# Designing a minibinder for a dinitrogenase iron-molybdenum cofactor biosynthesis domain-containing protein

The target comes from Eubacteriales.

Target sequence: MSNSVSQAQPTLVIDCCSNRIRIHRRTLHLLGDPEYVQILINPTTRCIALRSSTDKRAERIHWNAIGEKQCCEFYSKYLIRQIRKVLFDVDTKQAYRIMGQFVAREELVYFCADKAVSISNYKEELE

Starting binder: MPLSPEETKRRVREIVAERGFELEIVDLGDSRLYIIRTPEGVYYYFQRYDSGEPIDFEAIRAL

Predicted starting complex, target first:
């Protein structure tokens, strides 16, 4: 088997301990290398959707800061609190990696709670 | 008995206005994305015209 998974699914890391969100560069490329990304939550389906945006109120992507980790990181206690409440049980201190799905006709990448895997005990770099 | 896409949009607009939230609507041809900005967060709901799945208006009201 070749490294075909090197074109791997988009991933999102939700670190509830550090209040940190990490978006892998491949997710951003699927959205067309946006300057801003909207982070949308559906509490009924328990999913996060990422959408390209030109709205300056959305999360700005600092492309120059991605570096060798190939990820955009940002910290938000408010956003993490909403994600914990909606997608996970309250009071989790864990980090989760969520494998997402790009839906081209919708121009969205979905990350749903039923695909989340706890990685809090993983001591290597989170991606 | 699902509401039409236009009736659904009218109902969502009414609920969002009643709550004082901001609404953005994205038309995608065979579906409609509702984006609702609140002080607590930014939420979305999808209406896919072919599915017949109703929008959960009570979930929106409870945001």
């Amino acid at each position: 088997m070749s490294n075909s998974v090197s074109q791997a699914q988009p991933t999102l890391v939700i670190d509830c301990c550090s209040n940190r969100i990490r978006i892998h560069r491949r997710t951003l490329h699927l959205l067309g290398d946006p300057e801003y990304v909207q982070i949308l939550i559906n509490p009924t389906t328990r999913c996060i959707a990422l959408r390209s945006s030109t709205d300056k109120r959305a999360e700005r992507i600092h492309w120059n800061a991605i570096g060798e980790k190939q990820c955009c990181e940002f910290y938000s206690k408010y956003l993490i609190r909403q994600i914990r409440k909606v997608l996970f049980d309250v009071d989790t201190k864990q980090a989760y990696r969520i494998m997402g799905q790009f839906v081209a006709r919708e121009e969205l990448v979905y990350f749903c709670a039923d695909k989340a895997v706890s990685i809090s005990n993983y001591k290597e770099e989170l991606e | 008995m699902p509401l039409s896409p236009e009736e659904t949009k009218r109902r969502v607009r009414e609920i969002v206005a009643e709550r004082g939230f901001e609404l953005e609507i994205v038309d995608l041809g065979d579906s409609r994305l509702y984006i609702i900005r609140t002080p607590e967060g930014v939420y979305y709901y999808f209406q896919r015209y072919d599915s017949g799945e109703p929008i959960d208006f009570e979930a929106i009201r409870a945001l």

Nothing here is measured: every structure and every effect on binding is a computed prediction.

## The third strand and its neighbours

Does Y45F make this a better or a worse binder? A better one, by prediction. On the binder's third strand, Y45 rests against target N42 and P43. F45 keeps only P43, while binder D56 gains packing and a hydrogen bond with target T44. Removing the hydroxyl may let this target loop settle closer. The variant becomes the incumbent, the design to beat.

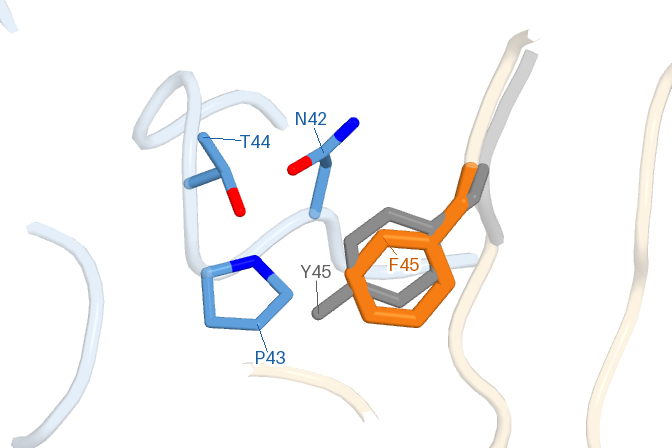
Y45F beside target N42, P43 and T44, with the old side chain gray, the new one orange and target residues blue. In every panel, a dashed line is a polar contact in that particular model; the text goes by what most predictions agree on, which may be fewer bonds.

What do Y44A, D56Y and A59G do to target engagement? They probably weaken it greatly, and no reliable pose emerges. In the incumbent, Y44 lies against target L40, I41, N42, A49 and Y110, D56 holds target T44, and A59 grazes the same loop. Losing the large ring is a plausible cause, though the changes cannot be separated.

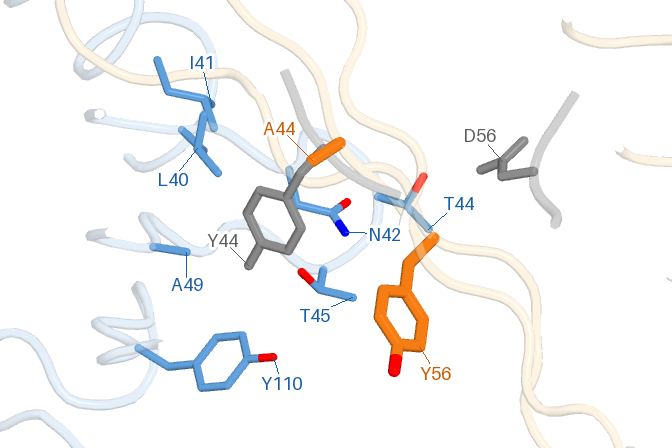
Y44A and D56Y overlaid on the incumbent's pose, near target L40, N42, T44 and Y110.

Does V26I leave predicted affinity intact? Yes, it hardly moves. Both side chains only brush target R51 from the binder's first strand, so the extra carbon apparently finds nothing to fill. V26 stays.

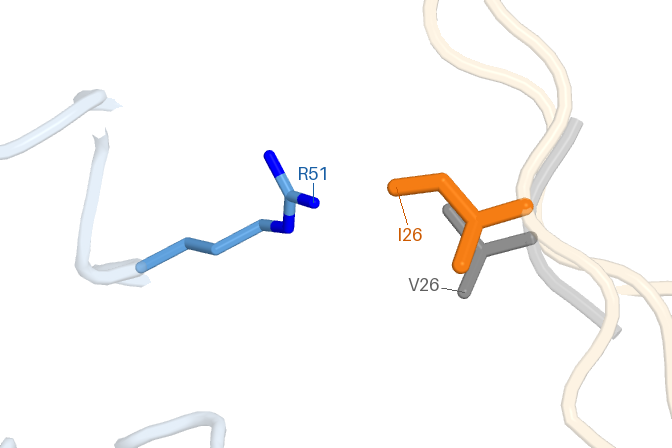
V26I beside target R51.

Is the binder better or worse with F46K? Far worse in the prediction, with no dependable pose. Binder F46 covers target E106, L108 and Y110. Lysine could in principle pair with the glutamate, but its charge probably sits poorly against the largely nonpolar leucine and tyrosine.

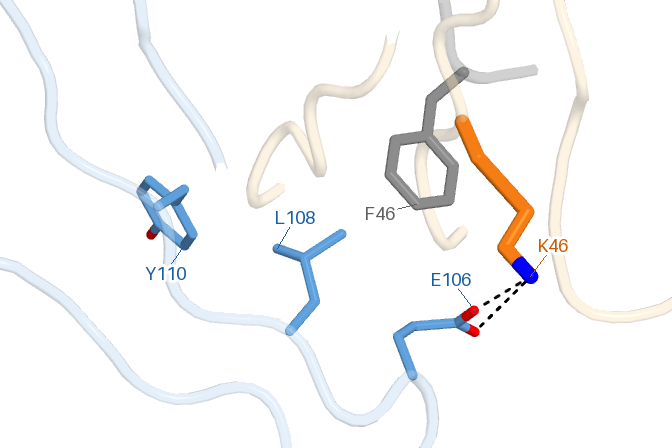
F46K with target E106, L108 and Y110.

How do P2E, E22S and Y44L affect engagement? It is probably much weaker, and the binder cannot be placed with confidence. Binder P2 has no lasting contact, but E22 forms a salt bridge with target R57, which serine cannot replace. Leucine at 44 is hydrophobic yet lacks the ring's broad face. Either loss could matter.

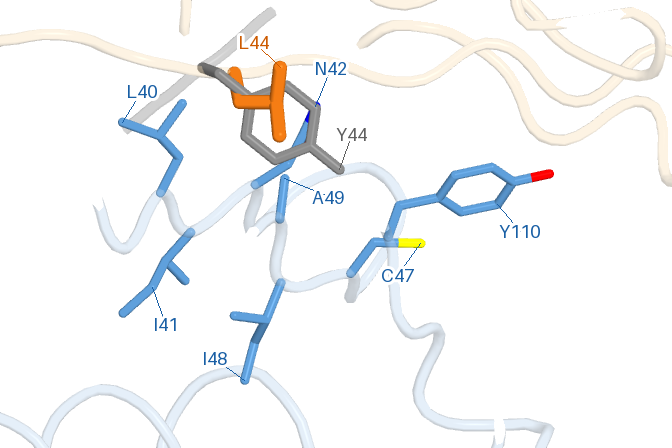
Y44L among target L40, I41, N42, A49 and Y110.

## The rim of the interface

Does predicted affinity survive E22L, R37A and E40A? No, it drops sharply, leaving no trustworthy pose. The changes remove the side chains behind salt bridges from binder E22 to target R57 and binder R37 to target D55, and a hydrogen bond from binder E40 to target Q82. Their combined loss may be too much.

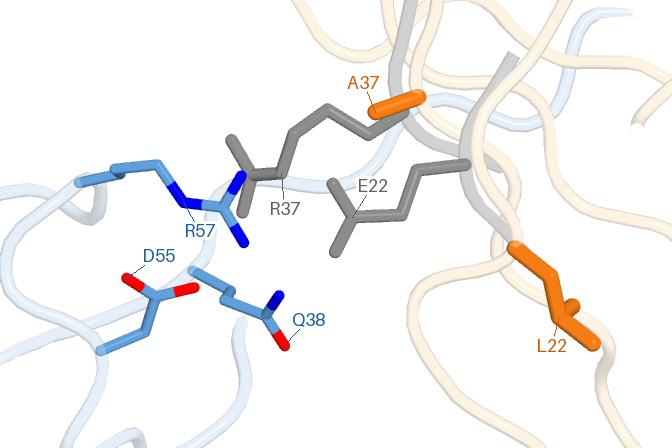
R37A and E22L overlaid on the incumbent's pose, near target Q38, D55 and R57.

Do L28Y, G41A and F46M yield a better or a worse binder? The prediction is a better one. Binder L28 simply leans on target E106, whereas Y28 adds hydrogen bonds involving its own backbone with target R105 and the backbone of E106. Binder A41 reaches target Q82, where glycine has no steady contact. M46 keeps target E106 but gives up L108 and Y110. The credit cannot be divided, and all three enter the new incumbent.

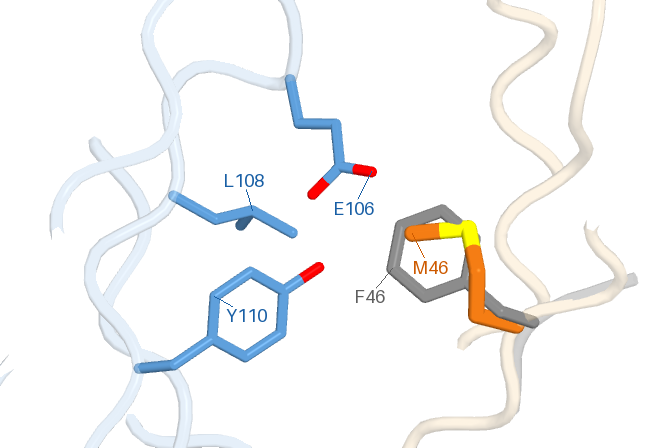
F46M with target E106, L108 and Y110.

What does Y44F mean for engagement? Probably no change. Binder F44 retains the tyrosine's packing and its backbone hydrogen bonds to target I41 and N42, and also touches target C47. The hydroxyl therefore seems dispensable when the ring remains. The incumbent keeps Y44.

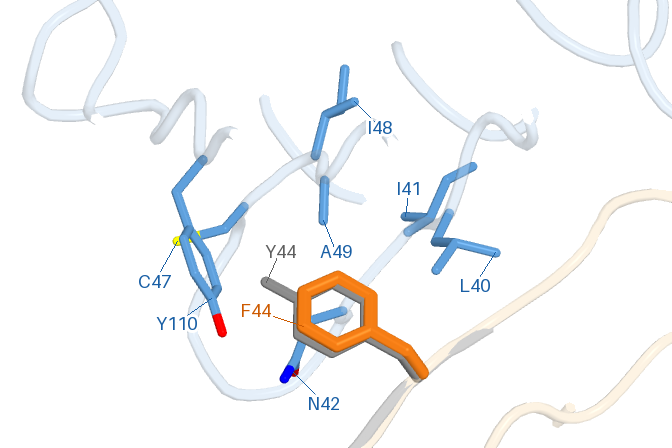
Y44F among target L40, I41, N42, C47, A49 and Y110.

Is predicted affinity preserved with Y28M, M46D and R48L? No, it falls. Binder M28 still meets target E106 but loses the hydrogen bonds. D46 trades packing on E106 for glancing contact with target N42 and Y110. L48 abandons the arginine's salt bridge to E106 and hydrogen bond to Y110. Adding an acid while removing a base probably suits this glutamate-bearing patch badly.

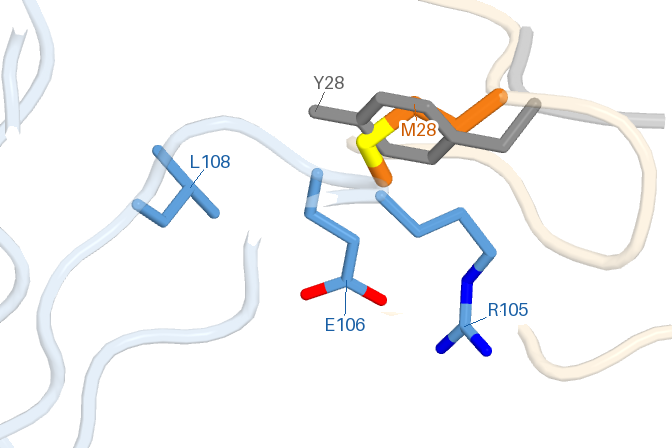
Y28M beside target R105, E106 and L108.

Is the binder better or worse after L33V, Y43Q and A59T? Much worse, by prediction, with no convincing pose. Binder L33 and A59 touch the target only lightly, while Y43 lies on target I41 and P43 and hydrogen-bonds to Q82. That ring is the likeliest loss, although the other changes could disturb the binder's fold.

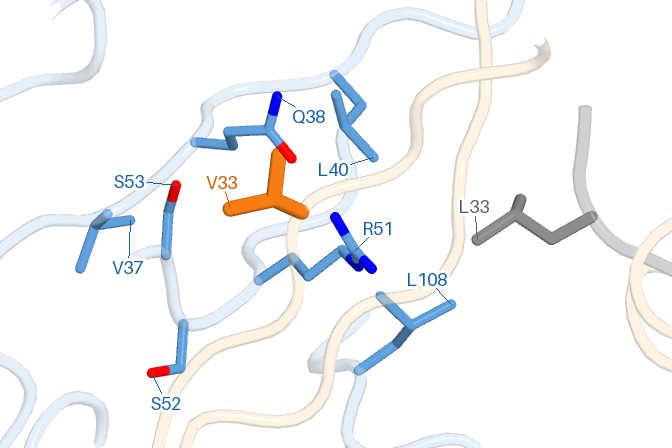
L33V overlaid on the incumbent's pose, near target L40, R51 and L108.

How does engagement respond to Y28R, A41L and Y44F? It probably stays level. Binder R28 exchanges the contacts with target R105 and E106 for a salt bridge to target E107. L41 reaches target I41 as well as Q82, and F44 keeps the ring's contacts, but binder Y43 loses its hydrogen bond to Q82. Gains and losses may cancel, and the incumbent stands.

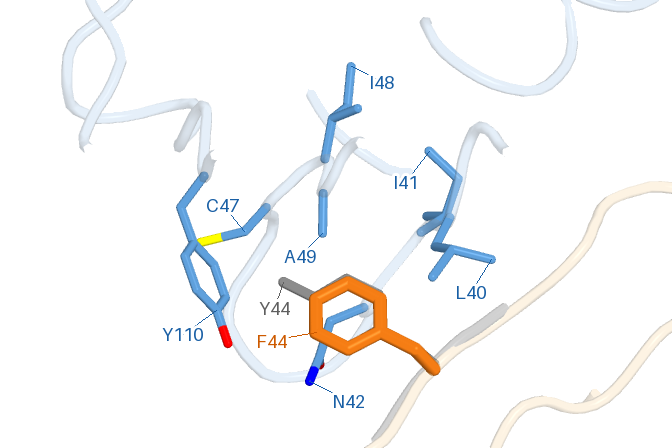
Y44F with target L40, I41, N42, A49 and Y110.

Do E22V, E24R and A41D leave predicted affinity intact? No, it drops steeply and the binder shifts position. The salt bridges from binder E22 and E24 to target R57 and R51 vanish, as does A41's contact with target Q82. Binder Y28 also loses its hydrogen bond to target E106, I35 its packing on L40, and R37 its bridge to D55. Repulsion between the new R24 and target R51 may contribute.

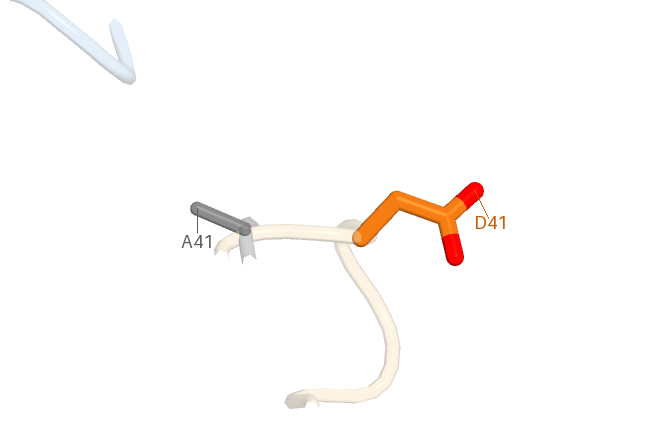
A41D, with the incumbent overlaid on the variant's pose and no target residue near enough to draw.

Do D30N, E40D and D56R give a better or a worse binder? A far worse one is predicted, without a credible pose. Neutralizing binder D30 removes the charge that pairs with target R105, and shortening E40 may pull it away from target Q82. At 56, a long cation replaces the small acid that holds target T44. No single cause can be picked out.

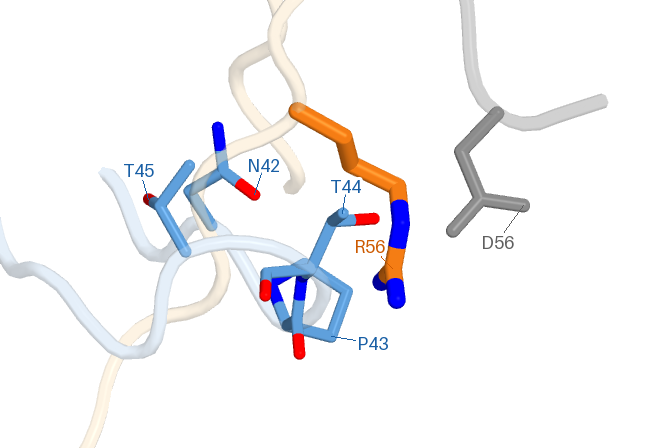
D56R overlaid on the incumbent's pose, near target N42, P43, T44 and T45.

## The target's P43 loop and the flanking contacts

What is the consequence of R37N for engagement? Probably none to speak of. Binder R37 bridges to target D55 but also presses against the like-charged R57, and N37 makes no steady contact. Attraction and repulsion may be lost together, suggesting that this arginine contributes little overall. The incumbent is unchanged.

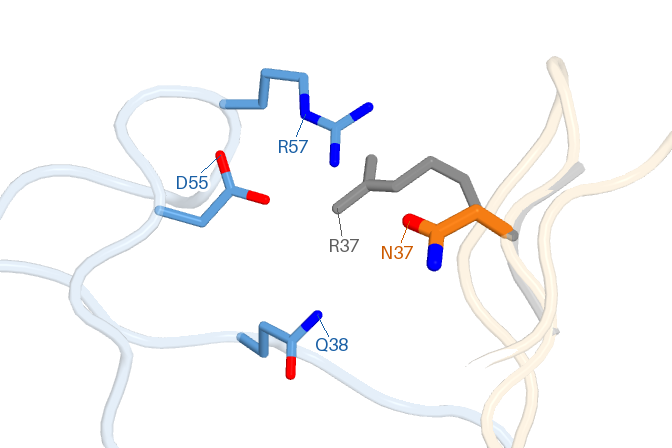
R37N with target Q38, D55 and R57.

Does predicted affinity hold with R19K, E40L and F45W? Yes, it is intact. Neither side chain at binder position 19 engages the target, and L40 rests on target Q82 as E40 does, so charge seems unnecessary there. W45 keeps target P43 and adds a hydrogen bond to T44. None is carried forward.

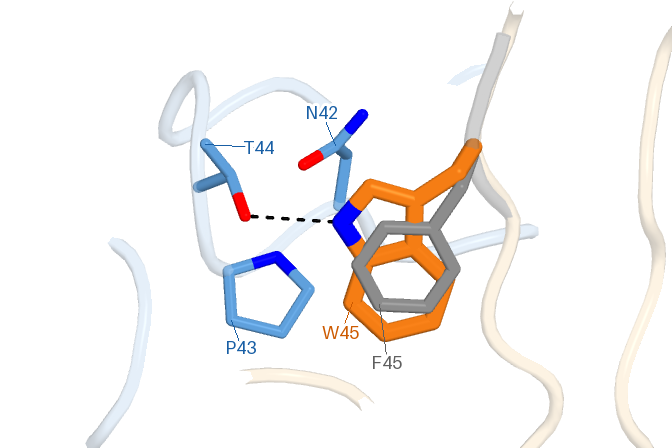
F45W beside target N42, P43 and T44.

Is the binder better or worse with Y44F, F45I and R48P? Worse, according to the prediction. Binder F44 keeps its contacts and is harmless alone, which points to the other two. I45 still touches target P43, but binder D56 loses its hydrogen bond to T44. P48 forfeits the arginine's links to target E106 and Y110, and proline, lacking a backbone NH, may distort the strand.

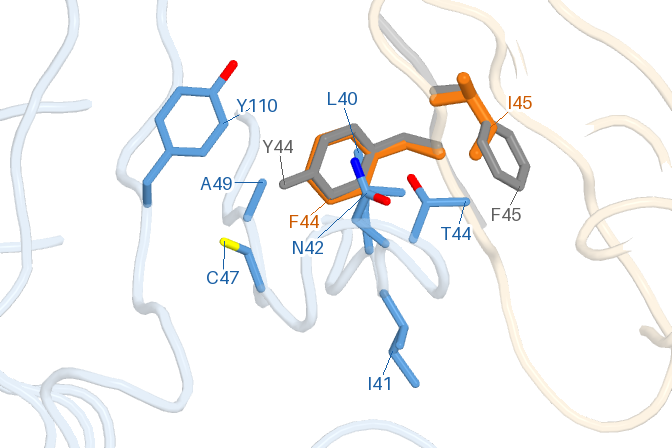
Y44F and F45I among target L40, I41, N42, T44 and Y110.

What does F45W alone do to engagement? It probably makes no difference. The binder's indole again covers target P43 and hydrogen-bonds to T44. An added bond need not help, perhaps because it only replaces one with water. F45 stays.

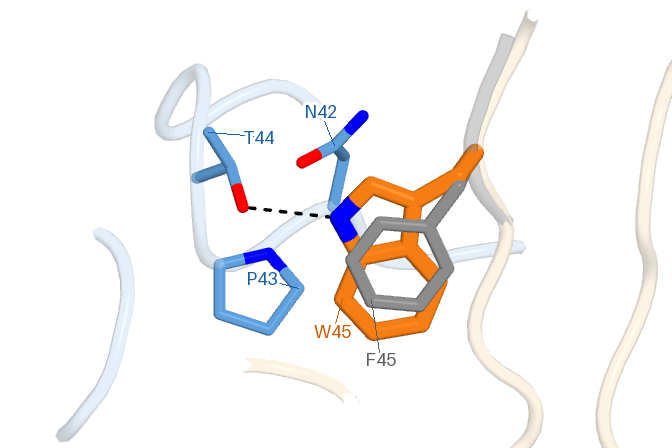
F45W with target N42, P43 and T44.

Do E24F, Y28M and R37L leave predicted affinity intact? Yes, it is comparable. Binder F24 loses the bridge to target R51, M28 keeps only packing on target E106, and L37 loses D55 and just skims R57. The contacts do not explain this tolerance, beyond possible relief of repulsion with R57. It does suggest that M46D or R48L caused the earlier decline involving Y28M. The incumbent remains.

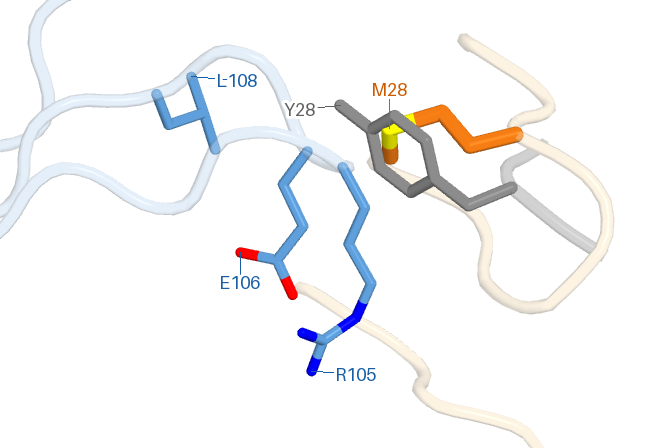
Y28M near target R105, E106 and L108.

Do Y28V, E40N and Y44F make a better or a worse binder? Neither, by prediction. Binder V28 lacks the tyrosine's hydrogen bonds but still meets target E106, N40 stays against target Q82, and F44 preserves the central contacts. Packing appears sufficient at these positions, and the incumbent is retained.

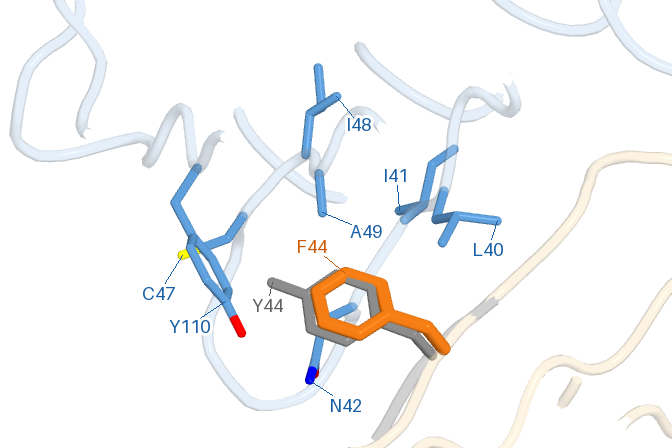
Y44F surrounded by target L40, I41, N42, A49 and Y110.

## The whole interface

The best design carries L28Y, G41A, Y45F and F46M. It is predicted to be far better than the starting binder, with a confidently modelled interface.

Final binder: MPLSPEETKRRVREIVAERGFELEIVDYGDSRLYIIRTPEAVYYFMQRYDSGEPIDFEAIRAL

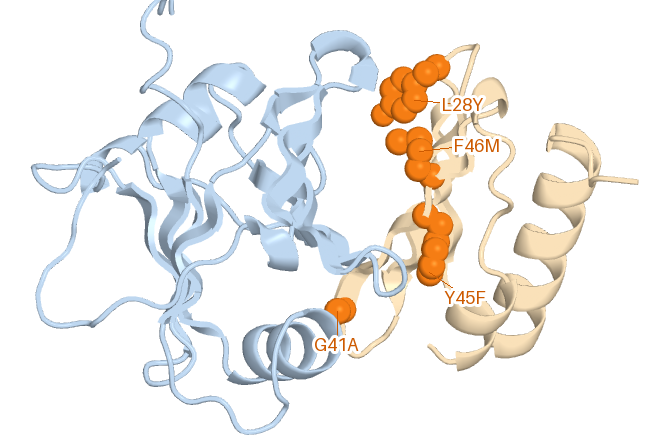
The final complex, with the target pale blue, the binder pale orange and side chains that differ from the start as orange spheres.

The predictions favor a binder whose third strand pairs with the target's backbone, through binder V42 and Y44 at target I41. Binder position 44 suits tyrosine or phenylalanine, spread over target L40, A49 and Y110. Alongside it, they favor Y43 over target I41 and P43, phenylalanine or tryptophan at 45 against P43, and an uncharged, hydrophobic residue such as methionine at 46. Binder R48, linking target E106 and Y110, and D56, holding target T44, are worth keeping, though neither is changed alone.

The rim is more forgiving. Binder positions 28, 37 and 40 accept varied side chains, and 41 accepts alanine or leucine. Acids at binder 22, 24 and 30 complement target R57, R51 and R105, although the one at 24 can be spared in at least one combination.

The clearest thing to avoid is lysine at binder 46. On the weaker evidence of combined changes, the predictions also disfavor aspartate at 41 or 46, losing the ring at 43 or 44, replacing R48 or D56, removing the acid at 22 or 30, and turning a positive charge toward target R51.